# Nanobody design review: an RNA polymerase alpha C-terminal domain protein

The target is a Terrabacteria group protein containing an RNA polymerase alpha subunit C-terminal domain; the sequence may represent only one domain.

Target: MTEANSGHPFPPGMSRPALQALEVAGITSLEDIARHSEAELLKLHGFGPKSIRILRPALEQIGLAFAESGKKR

Starting nanobody (VHH): QVQLQESGGGLVQAGGSLRLSCTTSGFTFRNNVVSWFRQAPGEEREFVGAIFVSVGSTDYADSVKGRFTISRDNAKNTFYLQMNSLKTEDTAVYYCAKPGPGAKSLRDTKPVYWGQGTQVTVSS

Predicted starting complex, target first:
């Protein structure tokens, strides 16, 4: 269980491999997810397109979105 | 800084059991993952298993599934590797480790934090 004050927890339906990948990367909340692009997250072993499809609506419900794919300027 | 220290290694007969300990200290918390690797002479370190405290799960290499169990003590600074039904091929130096920033897989041979290792020798 995440800390109640650190952010929104992940939605139900996430696979165990995806949750393990997120824990290895230190990503523990939807706010943390939003700091990463889809492309960055897909590099995590165990995290795949199904995880993106689950997370996107959860982010939208709290006014967030995945970050842009690392382009600057 | 982060320190990991293994203990509990030794000589044990095949079919026997041994419990290793990994004491962690000084870690700035980013994840609650501890993994175990082992290295036999002349071989590269290989993944043994890991505990994901936040997820509440463990994962094991096929070669040790059903024989090894990883757990954490209630004081939350010690992790255990319980090894049952030991075989001579389990002979190795055993290391505990934690993933660092940028880790993409537990099987990555570049965790940032490693213990110094403890020798396990399984005699026939």
């Amino acid at each position: 269980m995440t800390e109640a004050n650190s952010g929104h927890p992940f939605p139900p339906g996430m696979s165990r491999p995806a949750l393990q990948a997120l824990e290895v990367a230190g990503i523990t909340s939807l706010e943390d997810i939003a700091r990463h692009s889809e492309a960055e997250l897909l590099k995590l072993h165990g995290f795949g397109p199904k995880s993106i499809r689950i997370l996107r609506p959860a982010l939208e419900q709290i006014g967030l979105a995945f970050a842009e794919s690392g382009k600057k300027r | 800084q982060v320190q990991l220290q293994e203990s509990g290694g030794g000589l044990v007969q095949a079919g026997g059991s041994l419990r290793l300990s990994c004491t962690t200290s000084g870690f700035t918390f980013r994840n609650n993952v501890v993994s175990w690797f082992r290295q036999a002479p002349g071989e590269e370190r290989e993944f043994v298993g890991a505990i994901f405290v936040s997820v509440g799960s463990t994962d094991y290499a096929d070669s040790v599934k059903g024989r090894f169990t990883i757990s954490r003590d209630n004081a939350k600074n010690t992790f255990y590797l319980q090894m049952n039904s030991l075989k001579t091929e389990d002979t190795a130096v055993y290391y505990c480790a934690k993933p660092g920033p940028g880790a993409k897989s537990l099987r990555d041979t570049k965790p940032v934090y490693w213990g110094q290792g403890t020798q396990v020798t399984v005699s026939s």

The site on the target combines helical residues Arg16, Leu19, Gln20, Glu23, Val24, Ala25 and Lys43 with loop residues Gly26, Thr28, Leu44 and His45. Every structure and outcome here is a computer prediction, and binding has not been measured. Each round mutates the current lead, the best nanobody so far, and is judged against it.

## Round 1: Phe52→Tyr

This mutation adds a hydroxyl to a CDR2 ring whose partners are unknown, since the starting nanobody cannot be placed reliably. Predicted binding is essentially unchanged. Placement stays uncertain, and the start remains the current lead.

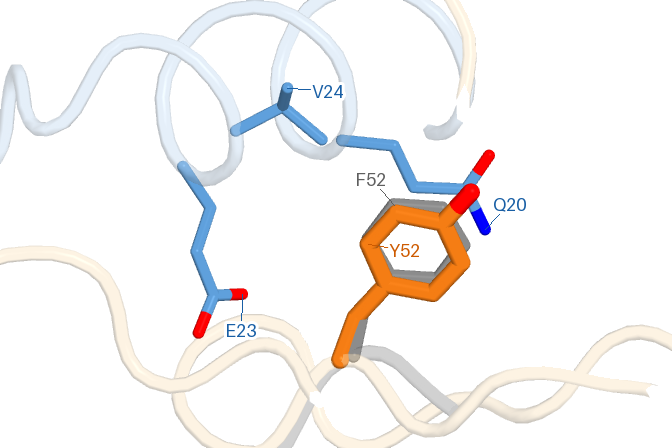
Phe52→Tyr is shown with the old side chain gray, the new one orange, and target Gln20, Glu23 and Val24 blue. In every panel, a dashed line is a polar contact in that particular model; the text counts only contacts that most of the models share.

## Round 2: Asn31→Val, Phe52→Lys, Ser105→Asn

Each CDR changes at a position with no established contacts. The combination reduces predicted binding and yields no trustworthy structure to explain why.

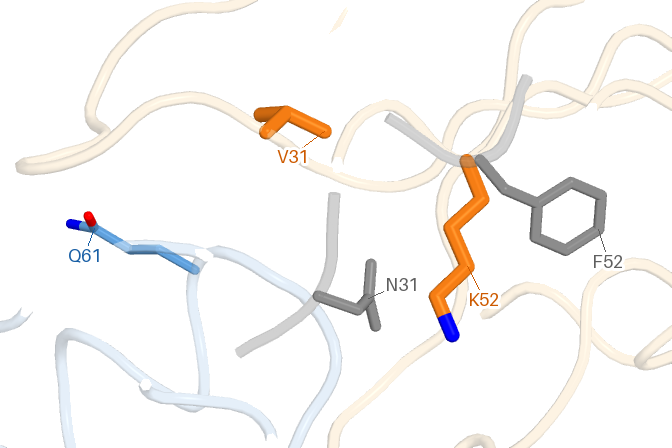
Phe52→Lys and Asn31→Val are overlaid, with target Gln61.

## Round 3: Arg30→Ser, Val33→Ile, Ser105→Gly

CDR1 loses a charge and gains a methyl group, while CDR3 loses a side chain, all without known partners. Predicted binding is reduced, and the unsettled placement leaves the cause open.

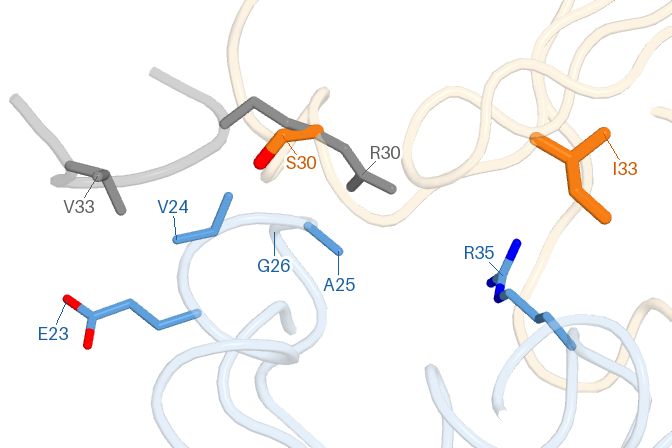
Arg30→Ser and Val33→Ile appear with target Glu23 through Gly26 and Arg35.

## Round 4: Phe52→His

A smaller, more polar ring replaces Phe52, whose contacts remain undefined. The result is reduced predicted binding. Since tyrosine is tolerated, this position may prefer a larger, less polar ring, though no dependable contacts support that.

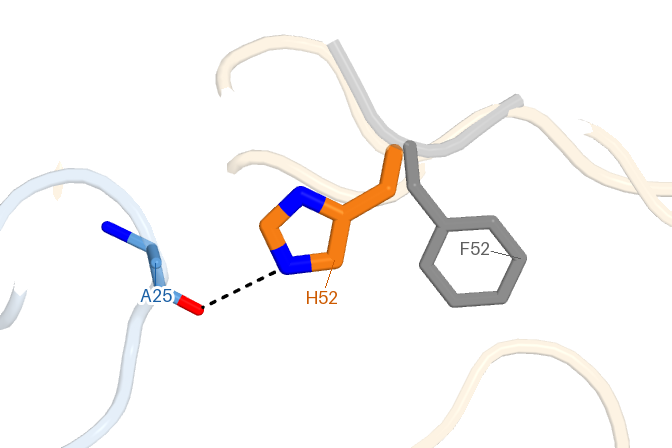
Phe52→His is overlaid, with target Ala25.

## Round 5: Val33→Ile, Ser54→Gly, Ala103→Phe

These mutations add bulk to CDR1 and CDR3 and flexibility to CDR2, at positions with unknown partners. Together they reduce predicted binding. The complex is too uncertain to suggest a reason.

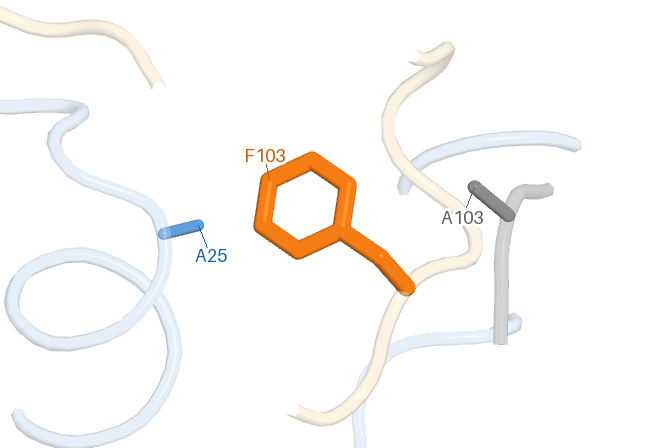
An overlay shows Ala103→Phe with target Ala25.

## Round 6: Lys104→Thr

A short, neutral side chain replaces a CDR3 lysine with no assignable contacts. Predicted binding is improved, and this becomes the current lead.

The nanobody now has a credible placement. Its Thr104 rests against target Leu44 and makes a backbone-to-backbone hydrogen bond with target His45. A compact, beta-branched residue may let the backbones approach, and it removes a positive charge near target Lys43.

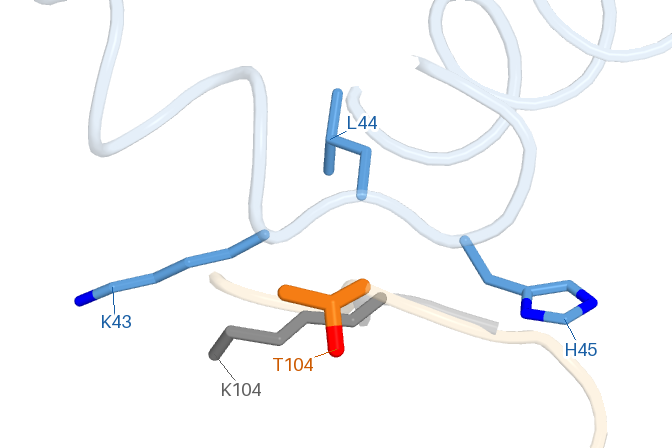
Lys104→Thr appears with target Lys43, Leu44 and His45.

## Round 7: Phe52→His, Val53→Arg, Ser54→Gln

In CDR2, Phe52 lies against target Gln20 and Val24. The backbones of Val53 and Ser54, plus the serine hydroxyl, hydrogen-bond to target Glu23. Predicted binding is greatly reduced, and the placement becomes unreliable. Disturbing the loop around that carboxylate is a plausible cause, but no single mutation can be blamed.

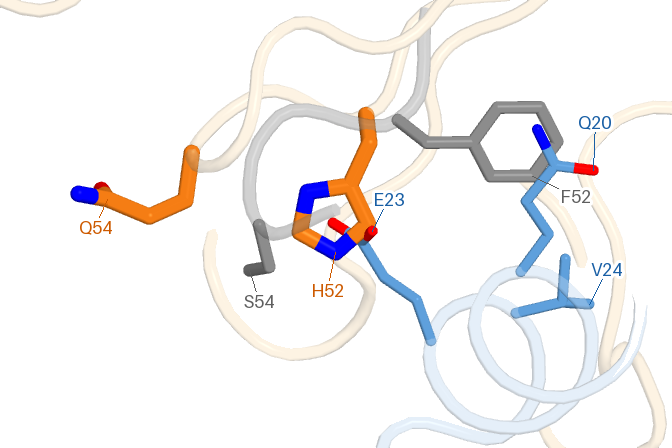
Ser54→Gln and Phe52→His are overlaid, with target Gln20, Glu23 and Val24.

## Round 8: Arg30→Gly, Val53→Leu, Pro99→Tyr, Ser105→Asp

Arg30 hydrogen-bonds to the backbone of target Ala25, and the Val53 backbone to target Glu23. In CDR3, Pro99 meets target Val24 and Ser105 meets target His45. The set sharply reduces predicted binding. No clear arrangement survives, perhaps because all three loops are disturbed together.

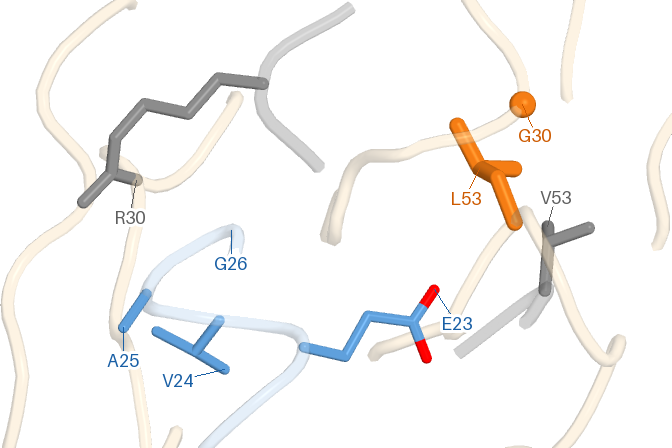
An overlay shows Arg30→Gly and Val53→Leu with target Glu23 through Gly26.

## Round 9: Phe52→Thr, Ala103→Met, Thr104→Tyr

Phe52 covers target Gln20 and Val24, Ala103 grazes target Val24, Ala25 and Leu44, and Thr104 engages target Leu44 and His45. Predicted binding is much reduced, leaving the placement in doubt. Losing the CDR2 ring, crowding CDR3, or both could be responsible.

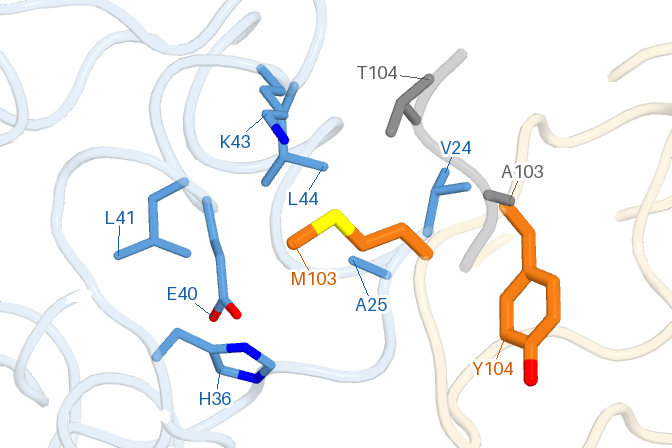
Ala103→Met and Thr104→Tyr appear with target residues including Val24, Ala25, Lys43 and Leu44.

## Round 10: Asn31→Tyr

Asn31 in CDR1 lightly contacts target Glu23, Val24 and Gly26. This mutation alone greatly reduces predicted binding, and the complex becomes ill-defined. The ring probably needs more room than is available: light contact need not mean spare space.

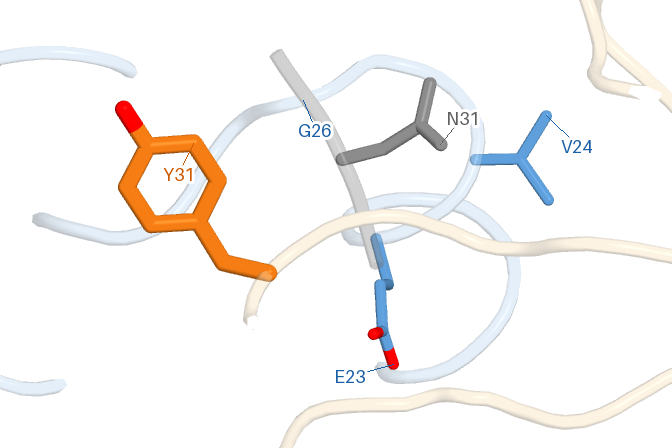
Asn31→Tyr is overlaid, with target Glu23, Val24 and Gly26.

## Round 11: Asn31→Tyr, Phe52→Gln, Thr104→Leu, Ser105→His

Asn31 and Phe52 both border target Val24, while Thr104 and Ser105 meet the target loop at Leu44 and His45. Predicted binding is strongly reduced, with no reliable placement. Tyr31 could suffice to explain this, so the other mutations cannot be judged separately.

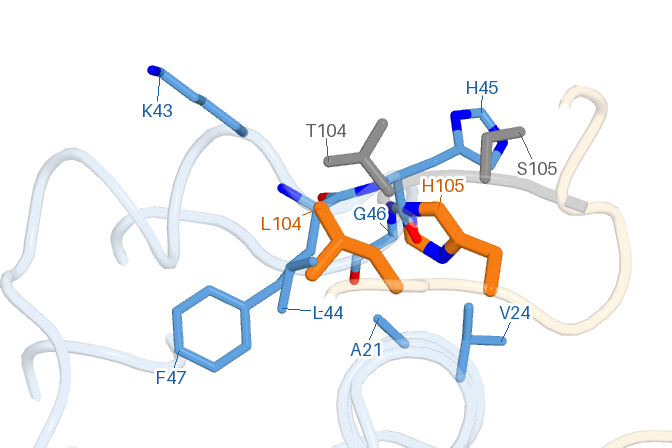
Thr104→Leu and Ser105→His are overlaid, with target Ala21, Val24 and Lys43 through Phe47.

## Round 12: Ser57→Thr, Leu106→Thr, Val112→Tyr

Ser57 in CDR2 hydrogen-bonds to target Gln20. In CDR3, Leu106 leans on target Val24 and Val112 has no consistent partner. The trio improves predicted binding and is carried forward.

Thr57 keeps the hydrogen bond and also presses against target Arg16, plausibly through its added methyl group. Thr106 only brushes target Val24, and Tyr112 makes no lasting contact. The gain cannot be assigned to one mutation.

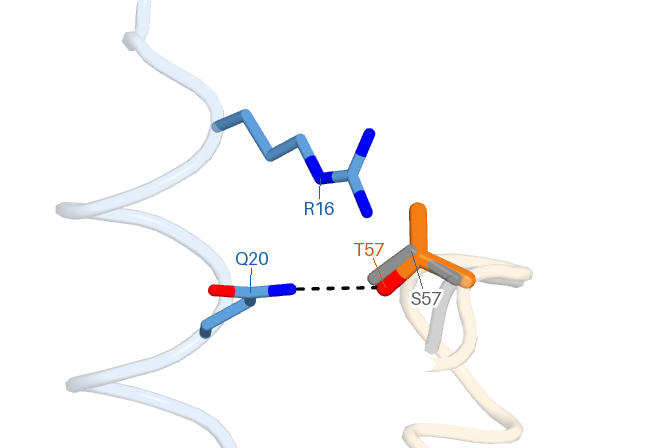
Ser57→Thr appears with target Arg16 and Gln20.

## Round 13: Ser54→Arg

Ser54 sits against target Glu23, hydrogen-bonding through both backbone and hydroxyl. Predicted binding is about unchanged, so the current lead stays.

Arg54 retains the backbone bond and packing, and reaches target Thr28, touching it and hydrogen-bonding to its backbone. Nanobody Asn31 also settles against target Val24. These additions may just offset the lost hydroxyl bond.

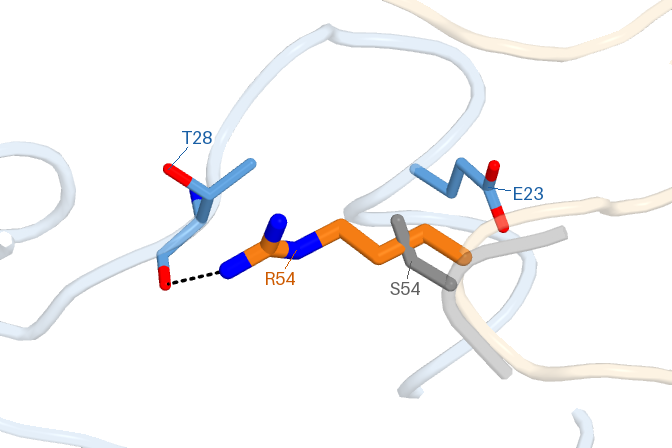
Ser54→Arg appears with target Glu23 and Thr28.

## Round 14: Asn31→Met, Tyr112→Asn

In the current lead, Asn31 hydrogen-bonds to the backbone of target Val24, while Tyr112 has no regular partner. The pair reduces predicted binding.

Met31 merely skims target Glu23. Nanobody Val33 loses its packing with target Val24, and nanobody Asp59 loses its salt bridge to target Arg16. Methionine's length and lack of a side-chain hydrogen-bond donor may matter, but either mutation could contribute.

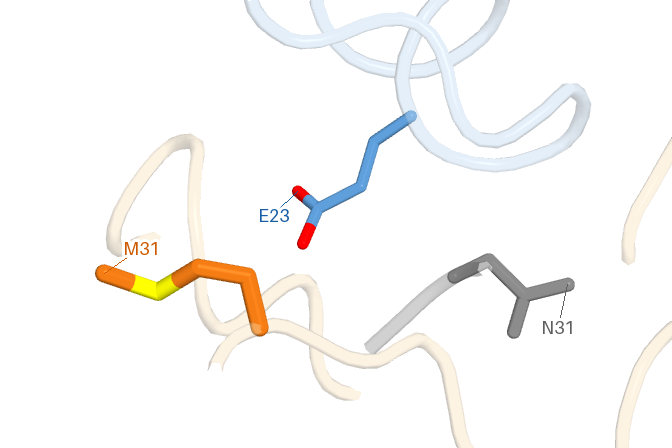
Asn31→Met is overlaid, with target Glu23.

## Round 15: Val33→Asn

Val33 in CDR1 nestles against target Glu23 and Val24. With asparagine, predicted binding is greatly reduced and the nanobody cannot be placed with confidence. A polar amide probably suits this close, partly hydrophobic contact poorly.

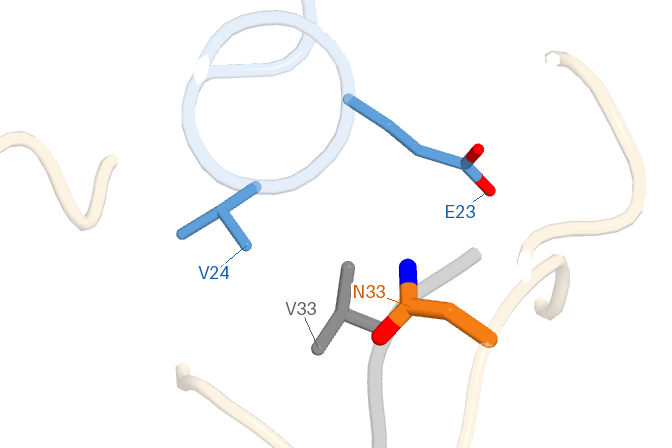
Val33→Asn appears with target Glu23 and Val24.

## Round 16: Tyr112→Asp

An acid replaces a CDR3 ring that makes no persistent target contact. Predicted binding is reduced. Asp112 likewise finds no steady partner, yet the salt bridge from nanobody Asp59 to target Arg16 disappears, as in round 14. An indirect effect on loop shape or orientation is possible.

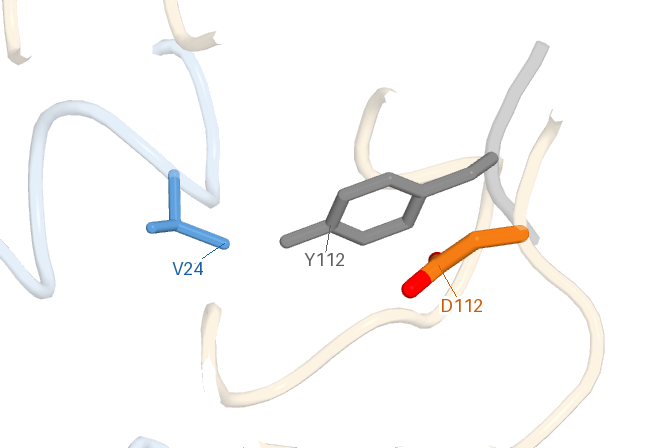
Tyr112→Asp appears with target Val24.

## Round 17: Arg30→Ser, Asn31→Ser, Ser54→Arg, Thr106→Val

Arg30 grazes target Gly26 and Thr28, Asn31 bonds to the backbone of target Val24, Ser54 holds target Glu23, and Thr106 brushes target Val24. Predicted binding is improved, and all four mutations enter the current lead.

Ser31 hydrogen-bonds to the backbone of target Glu23, which nanobody Asn32 now also contacts. Arg54 keeps its backbone bond and lies along target Glu23 and Thr28. Ser30 and Val106 touch the target only lightly. Since Arg54 alone makes little difference, smaller CDR1 residues may be allowing a closer fit, though no variant isolates them.

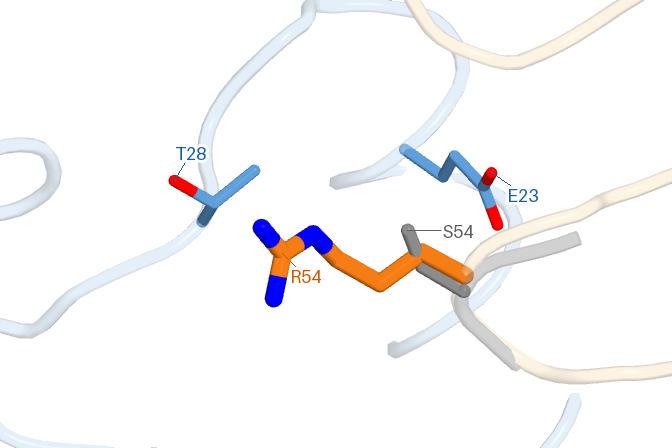
Ser54→Arg is drawn with target Glu23 and Thr28.

## Round 18: Arg107→Tyr, Pro111→Asn

Neither CDR3 residue contacts the target consistently. Replacing both improves predicted binding, and the pair is kept. The new residues also lack stable partners, and nanobody Asn32 loses its packing with target Glu23, so contacts do not explain the gain.

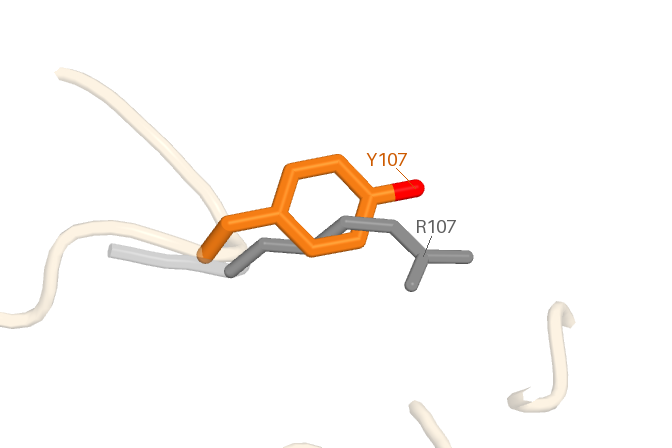
Arg107→Tyr is shown with no target residue near enough to draw.

## What the predictions favor

The best design overall comes from round 18: QVQLQESGGGLVQAGGSLRLSCTTSGFTFSSNVVSWFRQAPGEEREFVGAIFVRVGTTDYADSVKGRFTISRDNAKNTFYLQMNSLKTEDTAVYYCAKPGPGATSVYDTKNYYWGQGTQVTVSS

Relative to the start, it carries Arg30→Ser, Asn31→Ser, Ser54→Arg, Ser57→Thr, Lys104→Thr, Leu106→Val, Arg107→Tyr, Pro111→Asn and Val112→Tyr. Its predicted binding is greatly improved, with moderate confidence in the modelled interface.

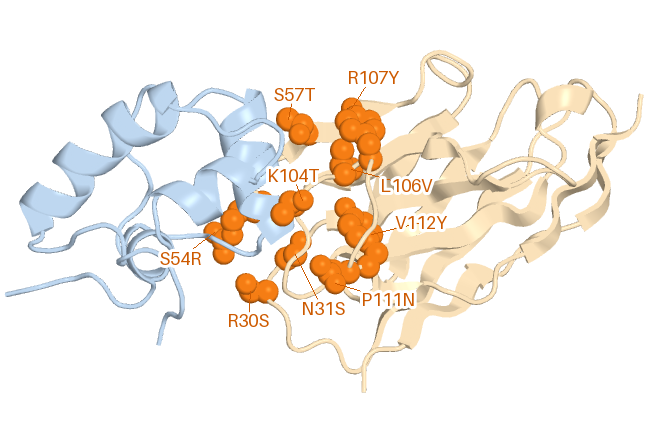
The final complex shows the target pale blue and the nanobody pale orange, with mutated side chains as orange spheres.

The predictions favor a nanobody that surrounds target Glu23 and Val24. The CDR2 backbone at positions 53 to 55 hydrogen-bonds to the glutamate, with serine or arginine acceptable at 54. Nanobody Val33, Phe52, Val55 and Pro99 supply nonpolar packing, and a small polar residue at 31 bonds to the target backbone. Nearby, nanobody Phe29 and Ser30 meet target Gly26.

On one flank, nanobody Thr57 engages target Gln20 and Arg16, and nanobody Asp59 pairs with that arginine. On the other, nanobody Thr104 and Ser105 fit against target Lys43 through His45. Compact, neutral threonine at 104 is the only mutation that improves predicted binding when made alone.

The predictions argue against bulk at nanobody position 31, a polar amide at 33, histidine at 52, lysine at 104 and aspartate at 112. They also favor keeping Tyr107, Asn111 and Tyr112 in CDR3, even though these residues make no steady contact with the target.